Substitutions in a minibinder against a Campylobacterota protein

The target is a dinitrogenase iron-molybdenum cofactor biosynthesis domain-containing protein from Campylobacterota.

Target sequence: MKFAAPFKMNKEESAITKVLGKAKYFGIYDDASNQMKVIENKETGGPAIFFELQKEGVEVLLTPHAGPGAVRAAAQTGIRMFYCGSERKLLLEAVKEFQEGKYPEITAGNFQSFH

Starting binder: SEEEYVLDLAMFYFRYNPRYRGAFNRAMAAHQRQPGESDDAYLDRIFALLREMAARYGVTPEEHESFDPDD

Predicted structure:
């Protein structure tokens, strides 16, 4: 399964950034191969990144925030978003906690509740 | 759409800016999802709310695009 998160820096050890819509980088982790890579979001402020993540085979986006535009883009691409909390963390830490069942799914009905 | 995604930035700005946070929280409480409302219909109402707030407060794309809560 491939996981993504919005990254603050172009580094595999980047912290997850709080502002999904402004994220310049996204980390992608494949738990089947235990490999990670970082991609650049060349069109920040738009939904194009969701289609790039879909092309990469990402199934789950772990994020500390999502607005209604992200909810719509996720629905259009089949990517499921989960609230990974507001505290600073790395993608591998968030994946571990996700696999432990700790994160709620972000939907049209609840996105406003996560901050 | 691209405009809808830009409105996510406005939402983040209103939610985390102390100047607007109170008005934003009251508006969101007044715009809860209705029974039987589709996801798309509800999201459209929230986009309309965000457009109205951006116009009412004179918030420009440059202003909310430069906002960084990590600073």
């Amino acid at each position: 399964m491939k996981f993504a998160a919005p990254f603050k820096m172009n580094k595999e050890e980047s912290a997850i950034t709080k502002v999904l819509g402004k994220a310049k980088y996204f980390g992608i982790y494949d738990d089947a191969s235990n490999q990670m890579k970082v991609i650049e979001n060349k069109e920040t402020g738009g939904p194009a990144i969701f289609f790039e993540l879909q092309k990469e085979g990402v199934e789950v986006l772990l994020t500390p925030h999502a607005g209604p535009g992200a909810v719509r883009a996720a629905a259009q691409t089949g990517i499921r978003m989960f609230y990974c909390g507001s505290e600073r963390k790395l993608l591998l830490e968030a994946v571990k906690e996700f696999q432990e069942g700790k994160y709620p799914e972000i939907t049209a009905g609840n996105f406003q509740s996560f901050h | 759409s691209e405009e809808e995604y830009v409105l996510d930035l406005a939402m983040f700005y209103f939610r985390y800016n102390p100047r607007y946070r109170g008005a934003f929280n009251r508006a969101m409480a007044a715009h809860q999802r209705q029974p039987g409302e589709s996801d798309d219909a509800y999201l459209d109402r929230i986009f309309a709310l965000l457009r109205e707030m951006a116009a009412r407060y004179g918030v420009t794309p440059e202003e909310h695009e430069s906002f960084d809560p990590d600073d």

All structures and binding effects described here are computed, and none has been measured.

Round 1. The substitutions are Y to L at position 5 and D to I at position 40, and the predicted binding outlook is negative. In the binder's first helix, Y5 spreads over target G21, G45, G46, P47, F50, G69 and A70, whereas the smaller leucine misses G21, F50 and A70. In the third helix, D40 makes a salt bridge and a backbone hydrogen bond with target R72, which isoleucine only grazes. Either loss could explain the decline, and the starting design remains the baseline.

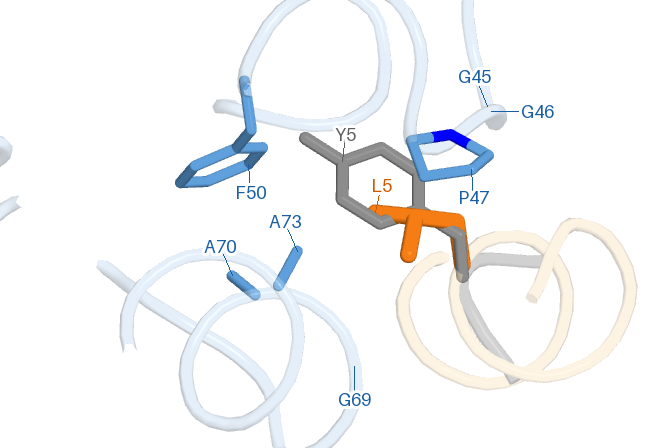
Y to L at position 5 near target G45, G46, P47 and F50, with the old side chain gray, the new one orange and target residues blue. In every panel, a dashed line is a polar contact in that particular model; the text counts only contacts that most of the models share.

Round 2. After E to M at position 2 and R to K at position 33, predicted binding is stronger. Binder E2 sits near the like-charged target E43; methionine removes that charge and rests against target G46. In a binder loop, K33 settles against target A108 and G109, which arginine hardly reached. Less repulsion, a closer fit or both may be responsible, even though binder D70 loses its salt bridges to target K8 and K18. Both substitutions enter the baseline.

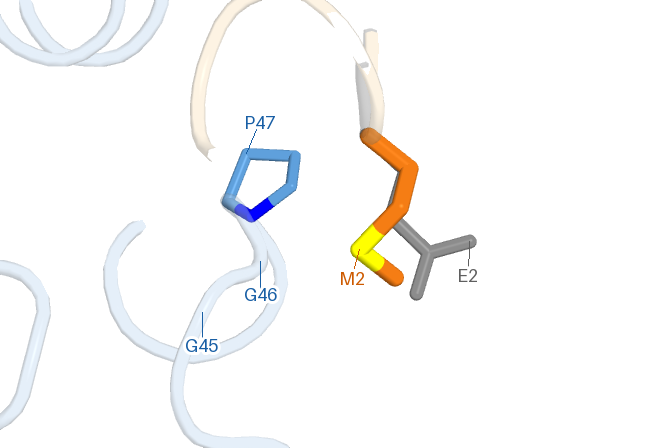
E to M at position 2, beside target G45, G46 and P47.

Round 3. With Y to F at position 16 and D to T at position 44, the binder is predicted to hold the target about as tightly as the baseline does. F16, in the first helix, meets target H65 and H115, where tyrosine only brushed H115. T44, in the third helix, replaces a salt bridge to target R72 with a hydrogen bond. Binder Y5 also shifts from target P47 and F50 toward target T44. The changes bring no clear net gain, and neither substitution is kept.

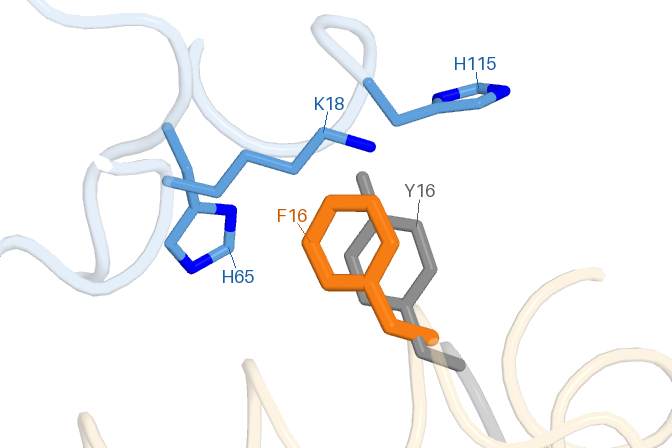
Y to F at position 16, with target K18, H65 and H115.

Round 4. Carrying Y to F at position 16 alone, the binder is expected to attach with about equal firmness. The ring again lies against target H65 and H115, so neither this added contact nor the missing hydroxyl seems to matter much. Together with round 3, this suggests that threonine is also tolerated at binder position 44. The baseline keeps Y16.

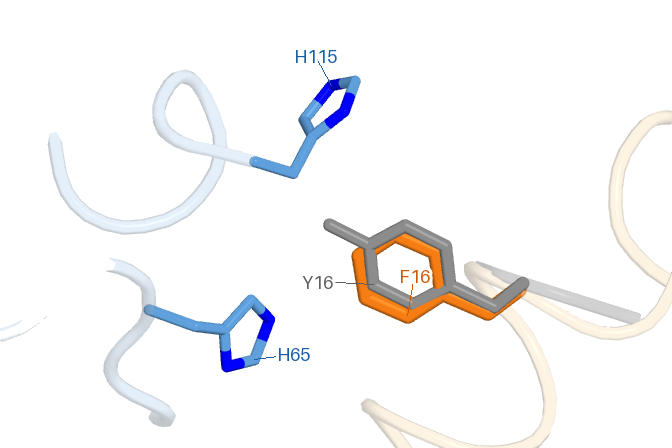
Y to F at position 16, next to target H65 and H115.

Round 5. If Y to M at position 42 and L to Q at position 43 are made, modelled binding is severely compromised. Binder L43, in the third helix, nestles among target P68, V71, R72, A108 and F111. Glutamine hydrogen-bonds to the P68 backbone but keeps close packing only with A108. The neighboring position 42 swaps target A108 for G109. A polar amide in a largely hydrophobic pocket is the likely problem, though losing the tyrosine may contribute. Both substitutions are dropped.

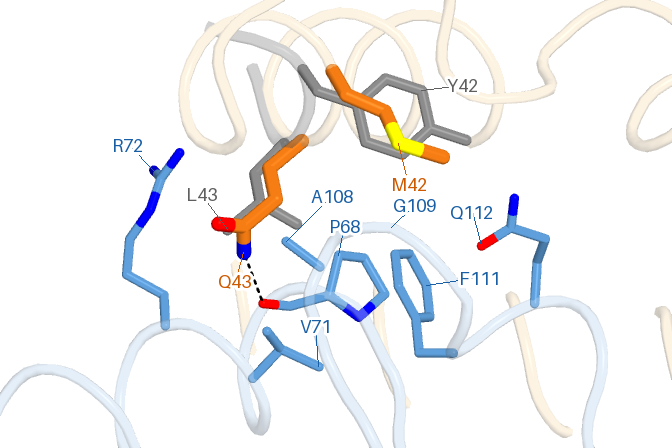
L to Q at position 43 and Y to M at position 42, among target P68, V71, R72, A108 and F111.

Round 6. For F to E at position 12, the computed binding outlook is roughly neutral. Binder F12, in the first helix, touches target V19 and H65. Glutamate keeps V19 and hydrogen-bonds to the backbone of target L20 and G21, while binder M11 and R15 pick up H65. These new contacts may offset the missing ring. The baseline retains F12.

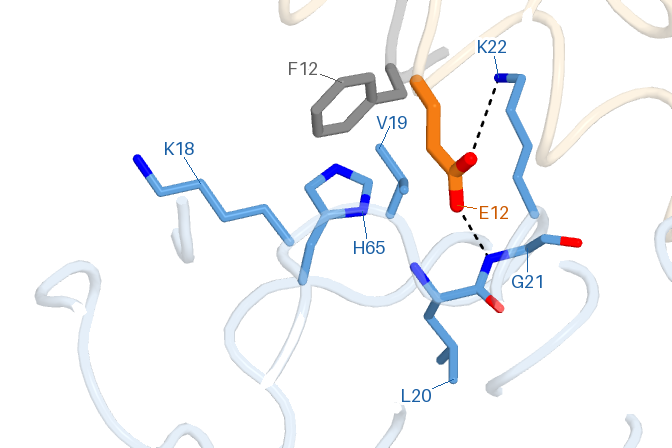
F to E at position 12, near target V19, L20, G21 and H65.

Round 7. Binding after D to M at position 39 and D to P at position 40 is predicted to be weaker. Binder M39 leans on target A108 as the aspartate did. P40, however, gives up both the salt bridge and the backbone hydrogen bond to target R72, and binder K33 slips off target G109. As in round 1, losing the acid at position 40 is a plausible cause, but again it is not tested alone. The baseline stands.

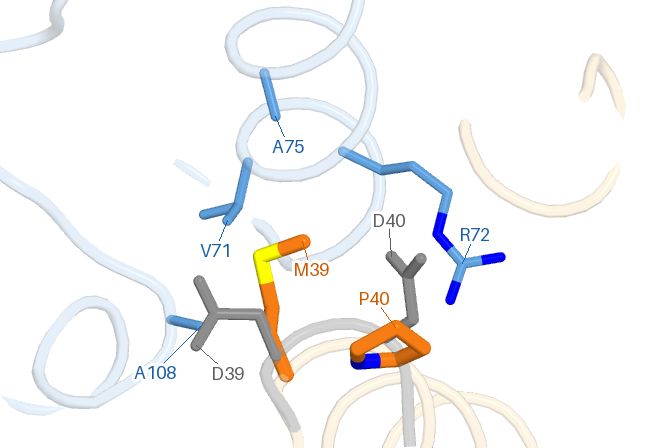
D to M at position 39 and D to P at position 40, with target V71, R72, A75 and A108.

Round 8. With D to Y at position 8 and D to N at position 40, the modelled binder holds the target much more loosely. Binder D8, in the first helix, hydrogen-bonds to the backbone of target G69 and A70 near the start of a helix, where exposed amides typically suit a carboxylate. The bulky tyrosine loses those bonds, lying instead along target L20, G21 and H65 to G67 and bonding to the L20 backbone. N40 still hydrogen-bonds to target R72 but cannot form a salt bridge. Both losses may count, and neither substitution is kept.

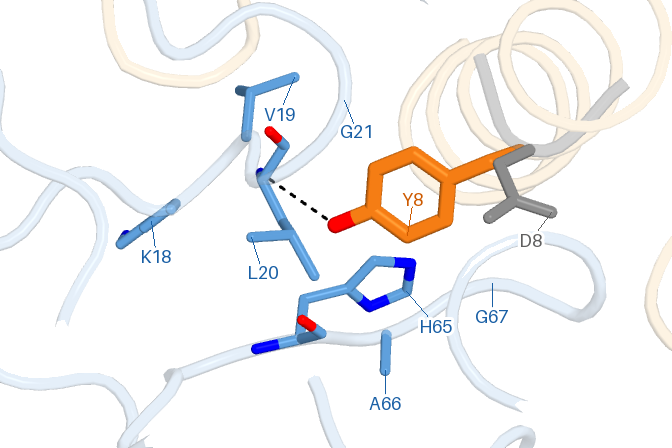
D to Y at position 8, near target L20, G21, H65, A66 and G67.

Round 9. Carrying M to K at position 11, the binder is expected to attach less firmly. M11, in the first helix, contacts target F111 and Q112. Lysine keeps F111 but trades Q112 for G67, and binder R15 loses its hydrogen bond to the Q112 backbone. A charged tip probably suits this fairly nonpolar site poorly. The baseline keeps methionine.

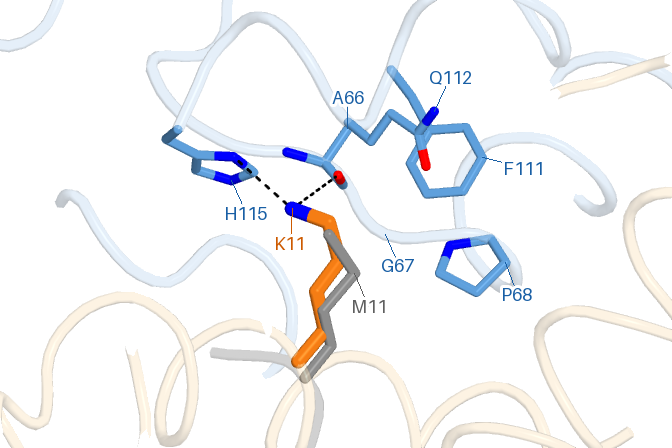
M to K at position 11, with target G67, P68, F111 and Q112.

Round 10. If F to Y at position 12 is made, predicted binding is essentially untouched. The tyrosine meets target V19 and H65 just as phenylalanine does, and its hydroxyl finds no new partner. Since glutamate is also accepted, this binder position appears permissive. The substitution is not adopted.

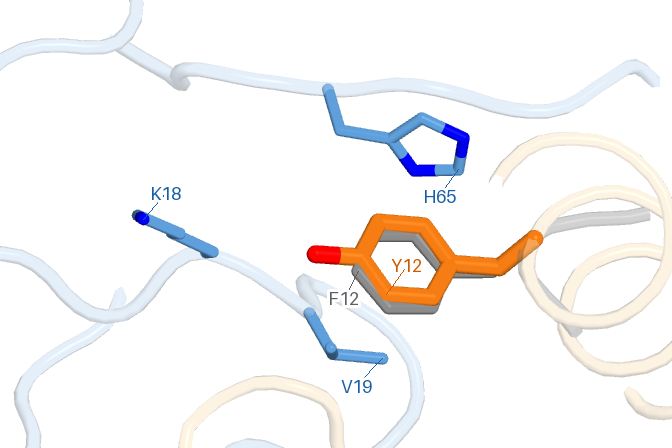
F to Y at position 12, beside target K18, V19 and H65.

Round 11. For M to I at position 28, the predicted binding outlook is about neutral. Both side chains reach from the binder's second helix to target Q112, a contact that seems indifferent to whether the chain is straight or branched. M28 stays in the baseline.

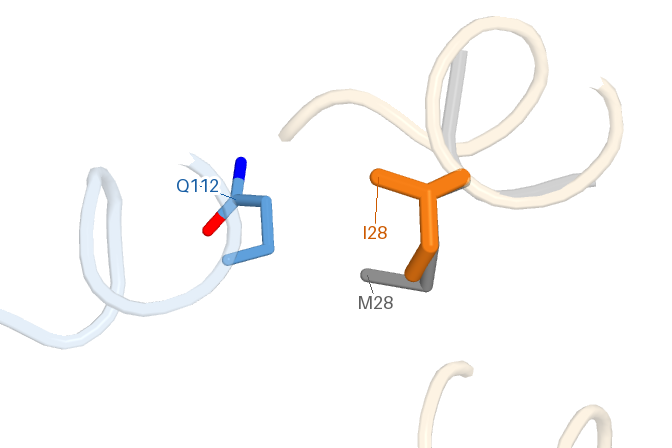
M to I at position 28, next to target Q112.

Round 12. After D to Q at position 8 and D to Q at position 70, computed binding is weaker. Binder Q8 preserves the contacts with target G67 to G69 and the backbone hydrogen bonds to G69 and A70. In the binder's tail, position 70 exchanges a hydrogen bond to target T17 for one to K8, and also touches K18. The contacts do not explain the decline, although removing negative charge near a helix start or near lysines might. Both aspartates remain.

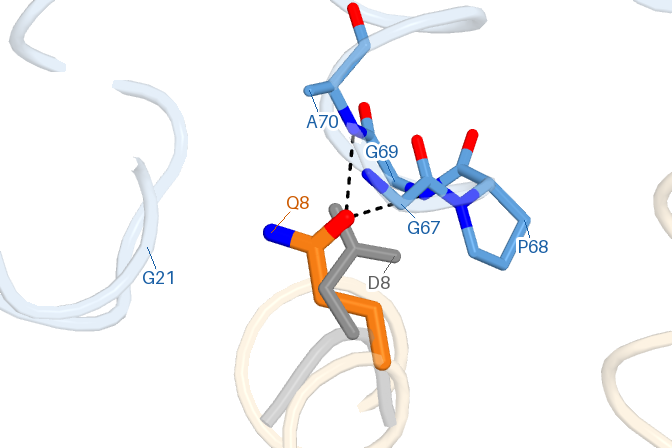
D to Q at position 8, with target G67, P68, G69 and A70.

Round 13. With M to F at position 11 and F to M at position 47, the binder is predicted to grip the target more tightly. Binder F11 keeps target F111 and Q112 and extends to H65, G67 and P68. M47, in the third helix, holds P68 but releases G69. Binder Y16 gains target H65, Y42 gains F111, and M28 adds a backbone hydrogen bond to Q112, while a few contacts near the binder's N-terminus fade. The ring may fill the site better, perhaps with flexible methionine making room, but their effects cannot be separated. Both join the baseline.

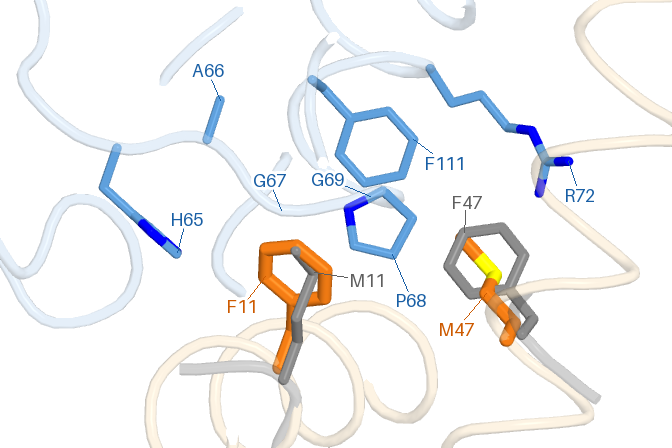
M to F at position 11 and F to M at position 47, around target H65, G67, P68, G69 and F111.

Round 14. Carrying E to K at position 4 and F to Y at position 11, the binder is expected to attach less firmly. Binder E4, in the first helix, forms a salt bridge with target R72, whereas lysine finds no lasting partner and could repel the arginine. Y11 keeps most of the ring's contacts but loses target Q112, as does the backbone hydrogen bond from binder M28. The charge reversal, the hydroxyl or both could be responsible, and the baseline is unchanged.

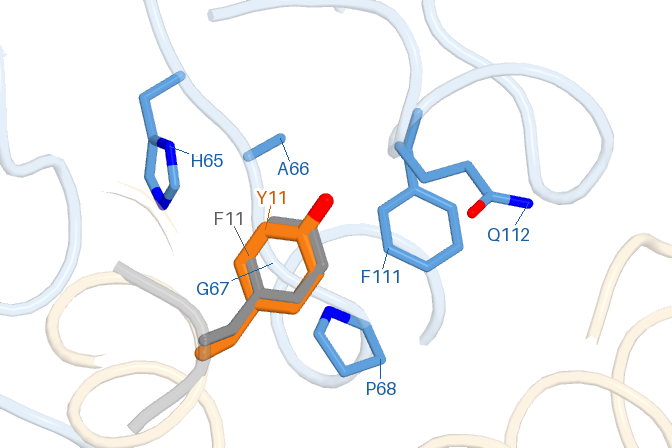
F to Y at position 11, among target H65, G67, P68, F111 and Q112.

Round 15. If H to L at position 64 is made, modelled binding is improved. This residue lies in the binder's fourth helix and only skims target K22, before and after, so the contacts offer no explanation. Leucine favors helices and might steady the segment where binder E65 and F67 make backbone hydrogen bonds to K22. The substitution enters the baseline.

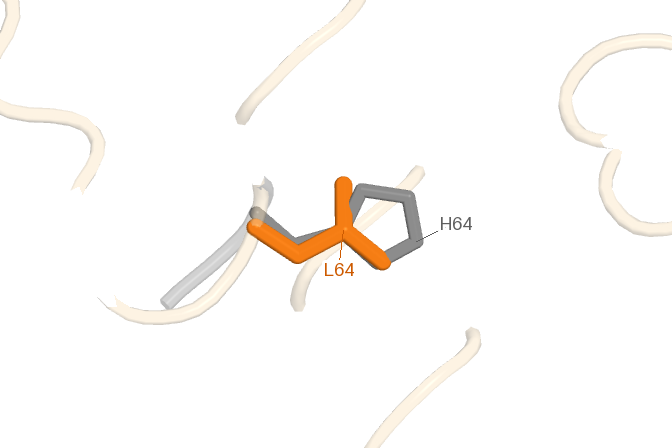
H to L at position 64, with no target residue near enough to draw.

Round 16. For L to N at position 43 and D to F at position 44, the predicted binding outlook is strongly negative. Binder N43 hydrogen-bonds to the target P68 backbone but loses V71, A108 and F111. F44 lies against target R72 without a salt bridge, and binder D40 loses its backbone hydrogen bond to that arginine. Binder K33 and Y42 also leave A108. The echo of round 5 suggests that a hydrogen bond cannot replace leucine's packing, though F44 may share the blame. Neither substitution is kept.

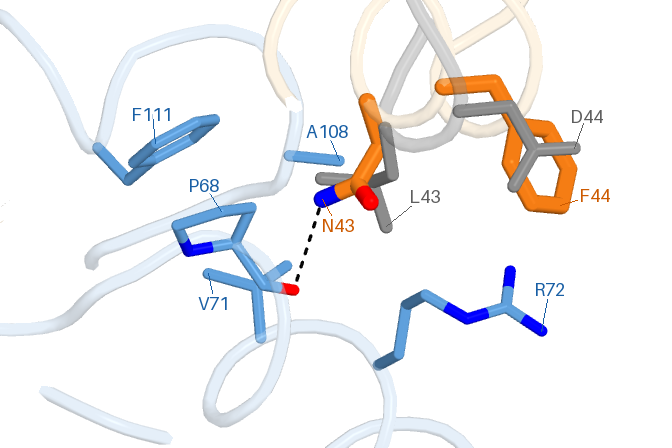
L to N at position 43 and D to F at position 44, with target P68, V71, R72, A108 and F111.

The best design is the baseline from round 15, carrying M2, K33, F11, M47 and L64. Its predicted binding is far better than that of the start, and its interface is modelled with confidence.

Final binder: SMEEYVLDLAFFYFRYNPRYRGAFNRAMAAHQKQPGESDDAYLDRIMALLREMAARYGVTPEELESFDPDD

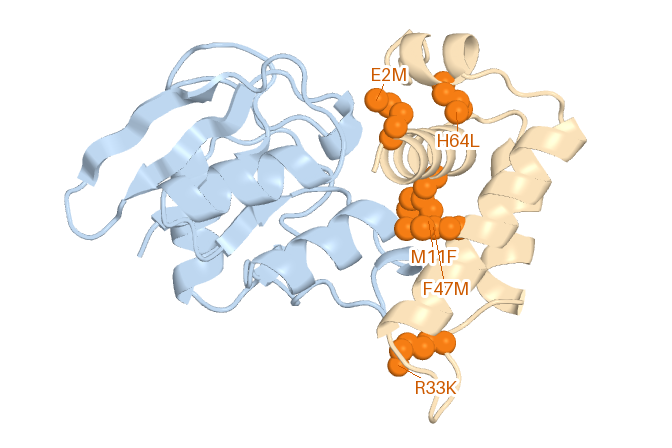
The final complex, with the target pale blue, the binder pale orange and side chains that differ from the start as orange spheres.

Against this target, the predictions favor hydrophobic coverage of the surface around its P68, V71, A108 and F111. The binder supplies this with leucine at position 43 and phenylalanine at 11, supported by Y42, I46, M47 and L50. Lysine at 11 is disfavored on its own, and both designs with an amide at 43 fare much worse.

The favored polar contacts are binder D8 against the target's G69 and A70 backbone, and binder E4, D40 and D44 around target R72. Every design replacing E4, D8 or D40 has weaker predicted binding, though always alongside another substitution, while position 44 appears to accept threonine. The same caveat applies to keeping the broad Y5 ring against target G45 and G46.

At the edges, the predictions favor binder M2 paired with K33, which removes an acid near target E43, and leucine at 64. Binder positions 12, 16 and 28 tolerate the alternatives tried. The main things to avoid are polar side chains in the hydrophobic center, bulk at position 8, and stripping negative charge from around target R72.